# A nanobody against a THIF-type fold protein, mutation by mutation

The starting design is a 126-residue nanobody that sits with its CDR2 and CDR3 loops across helices and neighbouring loops of its target, a bacterial THIF-type NAD/FAD binding fold domain-containing protein.

Target sequence: MKSEQFIRTEKLIGSISQKKIQESTIAVFGLGGVGSFTVEALARAGIGTIIIIDNDTINESNINRQLFATHSTVGKLKIDIARMRILDINPNCIVKAYPVFYKPEETNITNTLNKDLAQCSYIIDAIDTVSSKLKLYETAQNLNIPIISCMGTGNKLDATKFCISDIYKTSVCPLARVIRRECKKRRIKHLKVLYSTETPRTSIIKNDQEESRKIAPASISFVPSVAGLLLAGEVIKEIISKD

Starting nanobody: EVQLVESGGGLVQAGGSLRLFCAASGFTFGALLGAWLRQAPGKRREWVADIFSDGDTSYADSVKDRFTISRDNAKNTVSLQMNSLKPEDTAIYFCARVSINEDEDGFSYPTEVYYWGQGTQVTVSS

Numbering runs sequentially along each chain and follows no antibody scheme. All structures and changes in binding here are computed, not measured.

CDR2 faces a basic helix. Binder Asp50 and Asp56 form salt bridges with target Arg177, binder Asp54 pairs with target Arg181, and binder Phe52 lies against these arginines. The long CDR3 spreads over the target's Thr129 to Ser131 stretch, Asn155, Pro174 and Lys214. The framework leans on target Ser171, Val172 and Thr199.

Each round is compared with the baseline, the best design so far.

## Round 1: F52D

Binder Phe52, which rests against target Arg177, Val178 and Arg181, becomes aspartate. The predicted change in binding is a decrease, and the baseline stays. The variant cannot be placed reliably on the target. An acid looks reasonable beside arginines, but it probably cannot cover the valine and the arginines' hydrocarbon stems as the ring does.

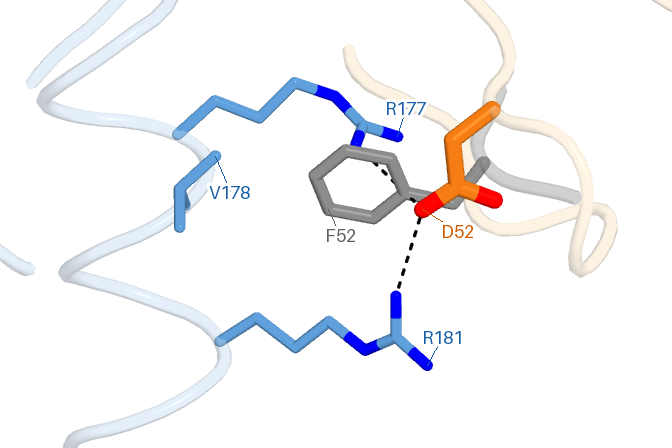
F52D beside target Arg177, Val178 and Arg181, with the old side chain in gray, the new one in orange and target residues in blue. These views use one predicted model apiece and draw its polar contacts as dashes; only those that persist from model to model count as bonds in the text.

## Round 2: D103Y

Tyrosine replaces binder Asp103, which touches target Thr129 and hydrogen-bonds to the backbone and side chain of target Ser131. Following D103Y, the complex is predicted to be less stable, so aspartate stays. No dependable pose emerges. A small carboxylate is well suited to accepting hydrogen bonds near the start of a helix, and a bulky phenol probably cannot copy that geometry.

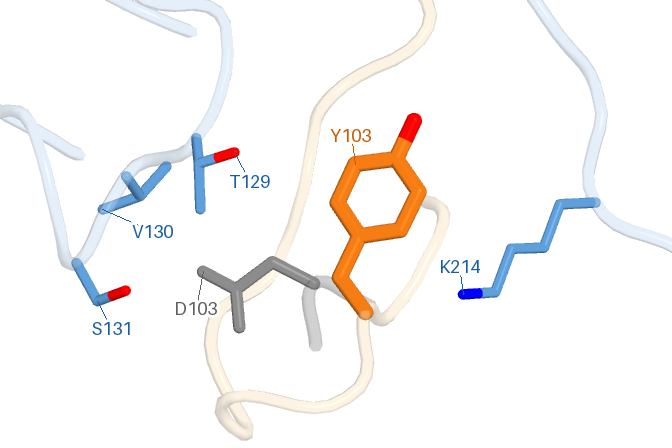
D103Y with target Thr129, Val130, Ser131 and Lys214.

## Round 3: F52V

Valine takes the place of binder Phe52 against target Arg177, Val178 and Arg181. Compared with the baseline, this binder shows a predicted loss of affinity and is set aside. Its contacts are uncertain. Valine is nonpolar, but being short and branched next to the backbone, it may not reach across the patch.

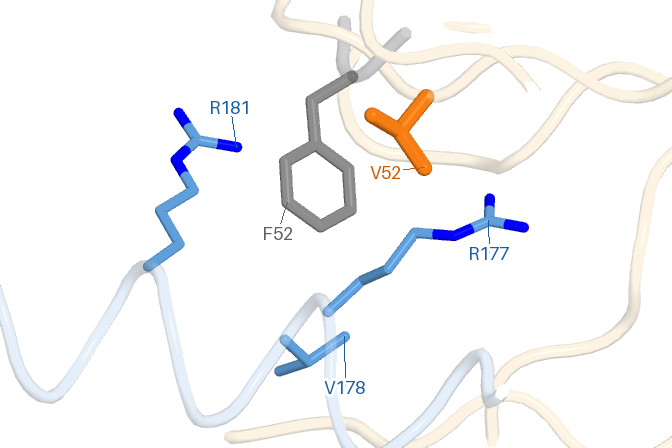
F52V with target Arg177, Val178 and Arg181.

## Round 4: T28A+S58G

Binder Thr28, in CDR1, has no consistent contact with the target, while binder Ser58 touches target Arg177 and hydrogen-bonds to Arg180. For T28A+S58G, modelling gives impaired binding, and neither mutation is kept. The binding mode is unresolved. Losing the serine hydroxyl is a plausible cause, although an effect of the alanine cannot be excluded.

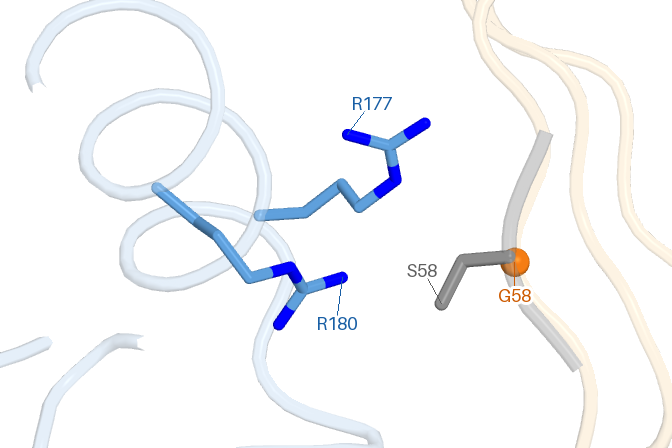
S58G with target Arg177 and Arg180, the variant superimposed on the earlier design's pose.

## Round 5: Y114T

Binder Tyr114 lies against target Pro174 and Pro200, and its backbone hydrogen-bonds to target Thr202. The main point about Y114T is that it is expected to weaken the interaction, so the baseline holds. There is no trustworthy pose to inspect, but aromatic rings stack well on prolines, and threonine probably leaves them uncovered.

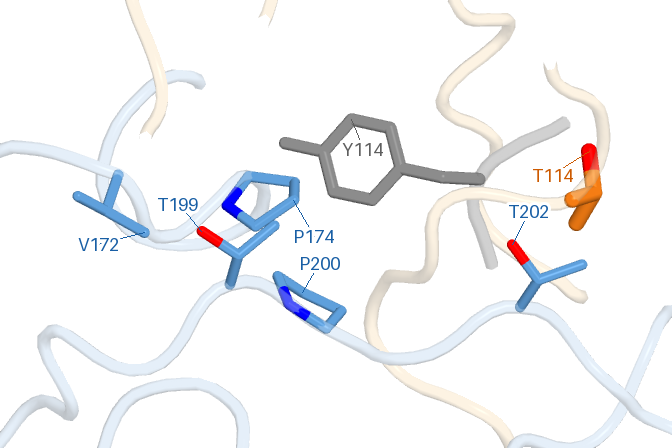
Y114T, overlaid on the earlier design's pose, near target Pro174, Pro200 and Thr202.

## Round 6: E112H

Histidine replaces binder Glu112, which nestles against target Gly152, Gly154 and Asn155, hydrogen-bonds through its backbone to Asn155, and forms a salt bridge with target Lys156. The computed effect on binding is a decrease, and glutamate is retained. The variant's placement is unclear. Histidine cannot supply the negative charge, and its ring may fit poorly against this loop.

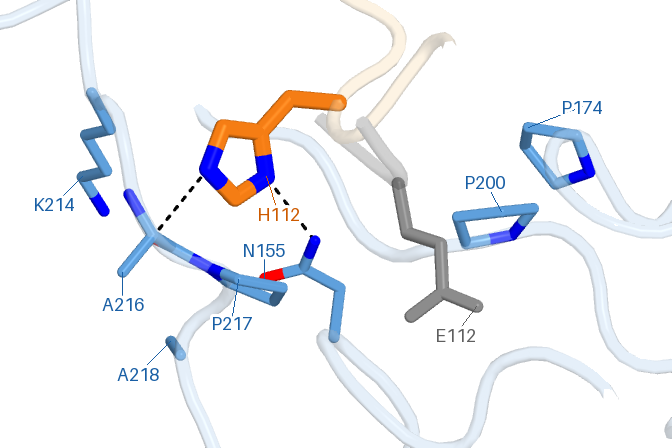
E112H with target residues including Asn155, Pro174, Pro200 and Lys214.

## Round 7: F52H+V113P

Binder Phe52, on target Arg177, Val178 and Arg181, becomes histidine. Binder Val113, which only grazes target Asn155, Ser203 and Ile215, becomes proline. After these mutations the modelled complex is less stable, and both are dropped. Without a credible pose the cause stays open: histidine may be too polar, proline may distort CDR3, or both.

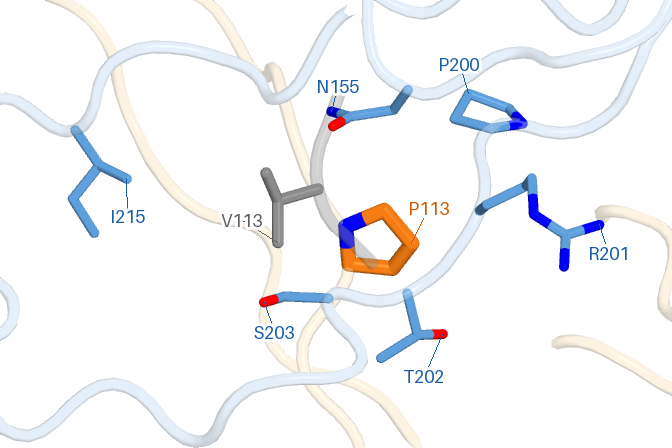
V113P near target Asn155, Pro200, Ser203 and Ile215.

## Round 8: F52Y+T111F

This pair adds a hydroxyl to binder Phe52, over target Arg177, Val178 and Arg181, and enlarges binder Thr111, which brushes target Pro174 and Ile215. Relative to the baseline, the variant is predicted to lose affinity and goes no further. It finds no well-defined position. Either larger side chain could crowd the interface, and this round cannot separate them.

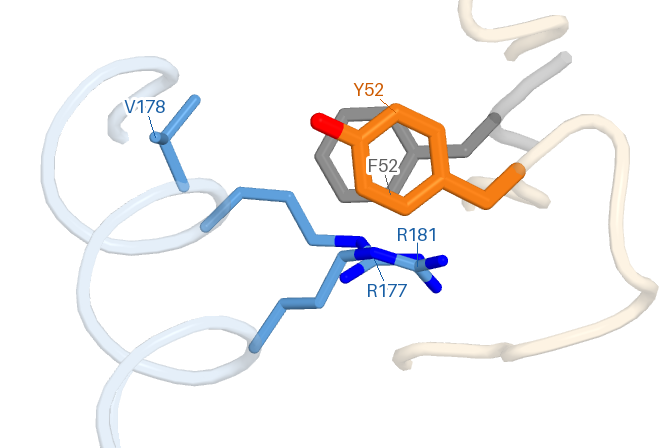
F52Y with target Arg177, Val178 and Arg181.

## Round 9: F52M+D56Y

Methionine replaces binder Phe52 on the same patch. Tyrosine replaces binder Asp56, which holds target Arg177 by a salt bridge and a backbone hydrogen bond and also touches Arg181. The calculation returns impaired binding, leaving the baseline unchanged. The new contacts cannot be read with confidence. Removing an acid from this basic surface is probably costly, and the flexible methionine may contribute.

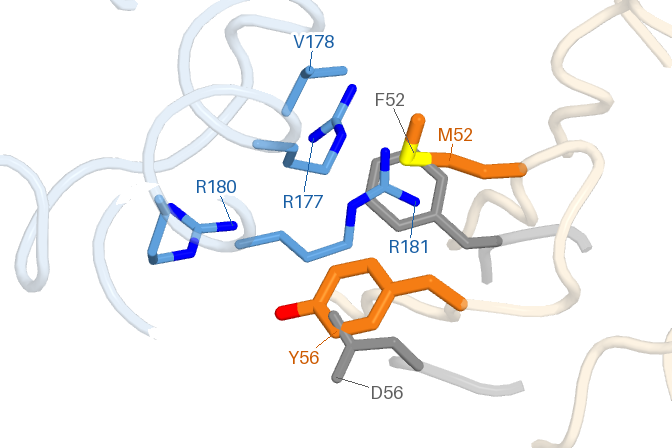
F52M+D56Y with target Arg177, Val178, Arg180 and Arg181.

## Round 10: S58E

Binder Ser58, which touches target Arg177 and hydrogen-bonds to Arg180, becomes glutamate. The upshot is that S58E is predicted to strengthen the interaction, and it enters the baseline.

Glu58 still lies against target Arg177 and now forms salt bridges with it and with Arg180. Elsewhere, binder Glu112 loses its contact with target Gly154. The likely benefit is reach combined with charge, as a neutral hydrogen bond gives way to ion pairing.

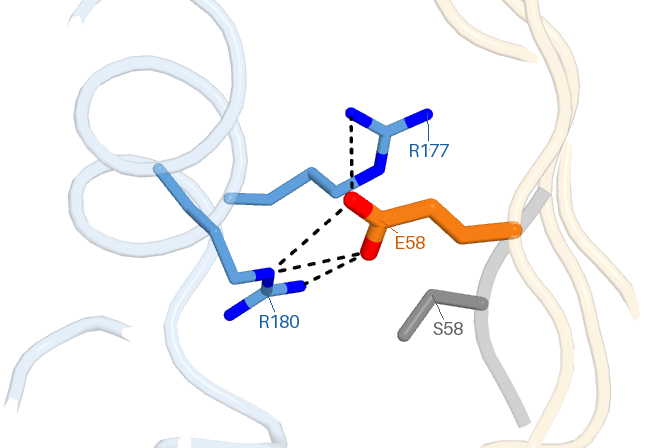
S58E with target Arg177 and Arg180.

## Round 11: E58Y

Tyrosine replaces binder Glu58, the salt-bridge partner of target Arg177 and Arg180. The predicted change in binding is a large decrease, so glutamate stays. No convincing pose is found. Tyrosine can stack on arginine, but here that seems a poor substitute for a negative charge.

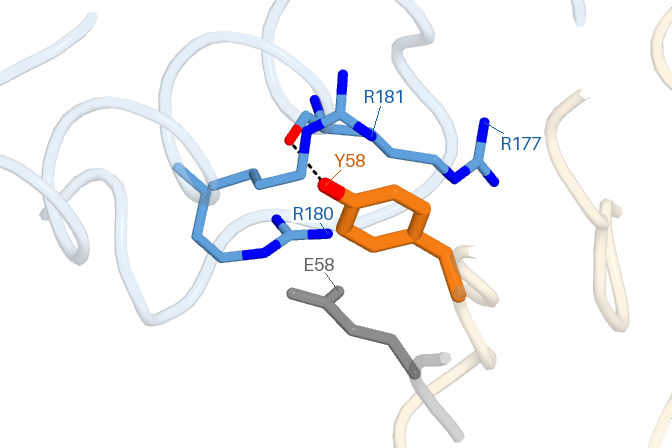
E58Y with target Arg177, Arg180 and Arg181.

## Round 12: F52Y

Binder Phe52, which in this baseline rests on target Val178 and Arg181, becomes tyrosine with no accompanying mutation. Following F52Y, the complex is computed to be much less stable, and the baseline stands. The geometry is uncertain, but the hydroxyl is the only chemical difference, suggesting little tolerance for extra length or polarity at the ring's tip.

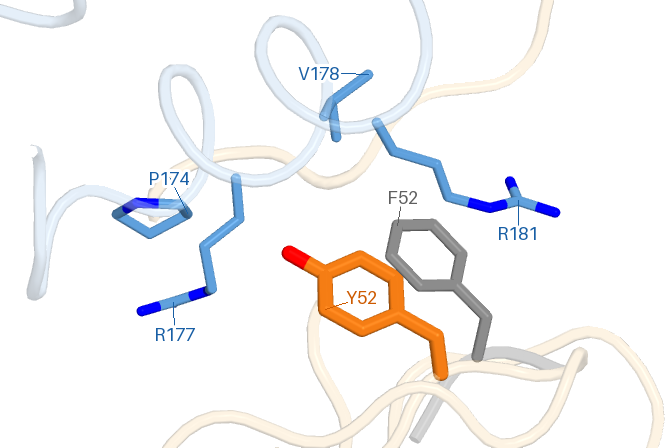
F52Y with target Pro174, Arg177, Val178 and Arg181.

## Round 13: F52I+R97K

Binder Phe52, on target Val178 and Arg181, becomes isoleucine, while binder Arg97, paired with target Glu211, becomes lysine. Against the baseline, this binder shows a large predicted loss of affinity and is discarded. Its pose is undetermined. Isoleucine branches near the backbone as valine does, and lysine has less reach than arginine, so either could be responsible.

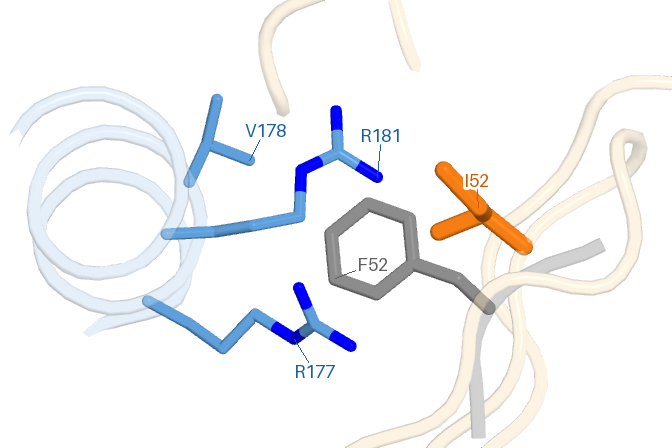
F52I with target Arg177, Val178 and Arg181.

## Round 14: D105F

Phenylalanine replaces binder Asp105, which touches and hydrogen-bonds to target Ser131 and forms a salt bridge with Lys135. Modelling gives improved binding, and D105F joins S58E in the baseline.

The ring gives up those polar bonds and settles against target Phe101, Lys103, Pro104, Thr129 and Ser131. Nearby, binder Asp103 gains a hydrogen bond to the backbone of target Val130, and binder Glu104 gains one to target Thr129. Binder Phe107 trades target Ser131 for Val178, while binder Arg97 and Pro110 lose target Glu211 and Leu175, respectively. Burial of the ring and better seating of the loop probably outweigh the losses.

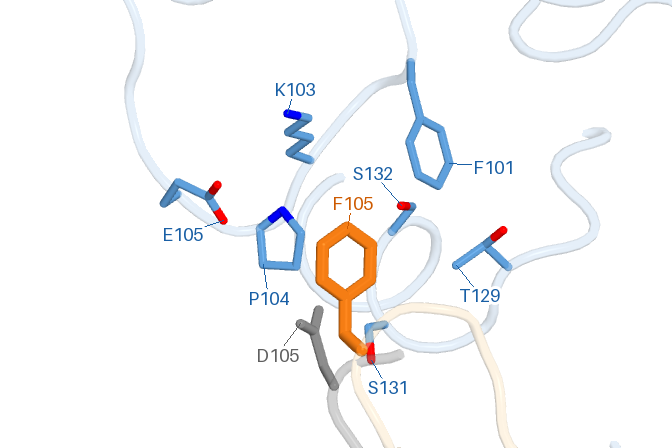
D105F among target Phe101, Lys103, Pro104, Thr129 and Ser131.

## Round 15: N101E+F105D

Binder Asn101 lies against target Lys214 and Ile215 and hydrogen-bonds to the latter's backbone. Binder Phe105 covers the patch around target Phe101 and Pro104. What matters about N101E+F105D is that it is expected to weaken the interaction greatly, so neither mutation is kept.

Binder Glu101 retains only target Lys214, binder Asp105 just hydrogen-bonds to target Ser131, and binder Glu104 loses its bond to target Thr129. Reversing the previous round probably explains part of the drop, though the lost backbone bond at binder position 101 may add to it.

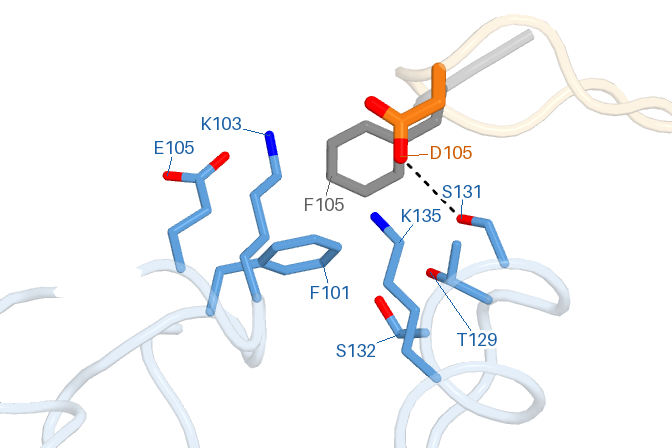
F105D near target Phe101, Lys103, Thr129, Ser131 and Lys135.

## Round 16: F52L+Y114W

Leucine replaces binder Phe52 on target Arg177, Val178 and Arg181. Tryptophan replaces binder Tyr114, which covers target Pro174 and Pro200 and here hydrogen-bonds to the backbone of Val172. The computed change in binding is an increase, and both mutations are carried forward.

Leu52 keeps the ring's partners, and Trp114 keeps the prolines without the hydrogen bond. Binder Pro110 regains target Leu175, while binder Asp56 loses a salt bridge to target Arg181. These contacts do not clearly explain the gain, and neither mutation can be credited alone. The broader indole may cover the prolines better, while leucine, which branches at the same carbon as phenylalanine, may preserve the fit.

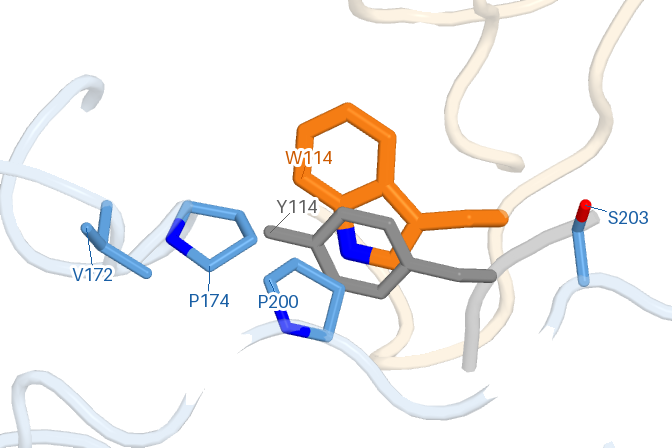
Y114W with target Val172, Pro174, Pro200 and Ser203.

## Round 17: N101I

Binder Asn101, now resting against target Lys214, becomes isoleucine. With N101I, the predicted complex is far less stable, so asparagine remains.

Ile101 only skims target Arg213 and Ile215. Binder Arg97 regains its salt bridge with target Glu211, but binder Leu52 loses target Val178. These scattered changes suggest that the small, neutral amide helps set the shape of CDR3 and, through it, how the nanobody sits.

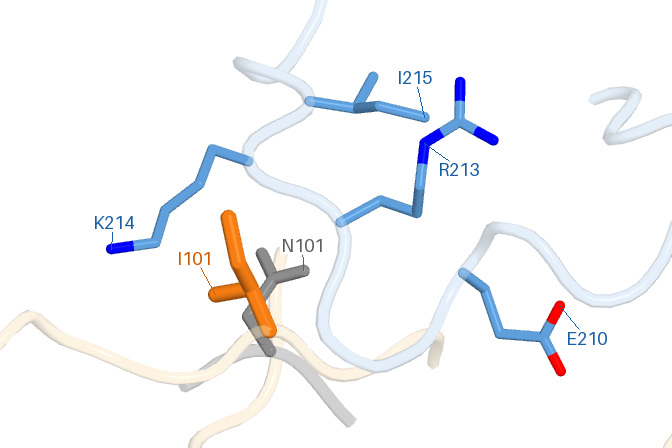
N101I with target Glu210, Arg213, Lys214 and Ile215.

## The resulting design and what the target wants

The best design of the series carries F52L+S58E+D105F+Y114W. It is predicted to bind far better than the start, with a confidently modelled interface.

Final nanobody: EVQLVESGGGLVQAGGSLRLFCAASGFTFGALLGAWLRQAPGKRREWVADILSDGDTEYADSVKDRFTISRDNAKNTVSLQMNSLKPEDTAIYFCARVSINEDEFGFSYPTEVWYWGQGTQVTVSS

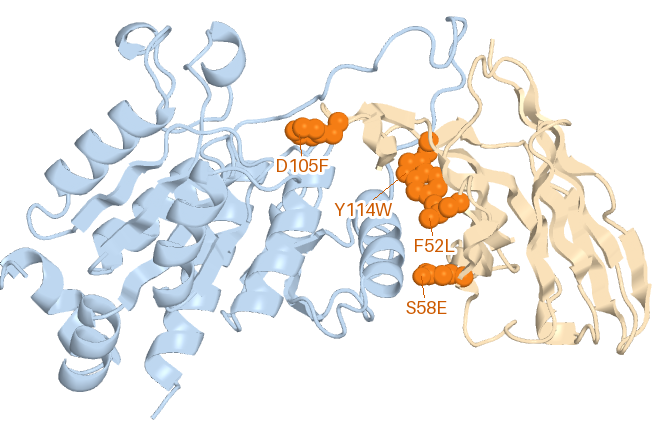
The whole final complex, with the target in pale blue, the binder in pale orange and the side chains that differ from the start as orange spheres.

Along the target's basic helix, the predictions favor acids around a nonpolar centre. Binder Asp50, Asp54, Asp56 and Glu58 together pair with target Arg177, Arg180, Arg181 and Lys184. Binder position 52 suits phenylalanine or, at least alongside Trp114, leucine. Aspartate, valine and tyrosine there each lower predicted binding, as does tyrosine at binder position 58.

In CDR3, the predictions favor aromatic rings at position 105, against target Phe101 and Pro104, and at position 114, against target Pro174 and Pro200. Binder Phe107, Tyr109 and Pro110 add nonpolar contact around target Val130 and Val178, though they are never varied. Among these rings, the predictions favor keeping specific polar side chains: binder Asp103 for target Ser131, binder Glu112 for target Lys156, and binder Asn101 beside target Lys214. Rings in place of those acids, or isoleucine in place of the asparagine, are the substitutions to avoid.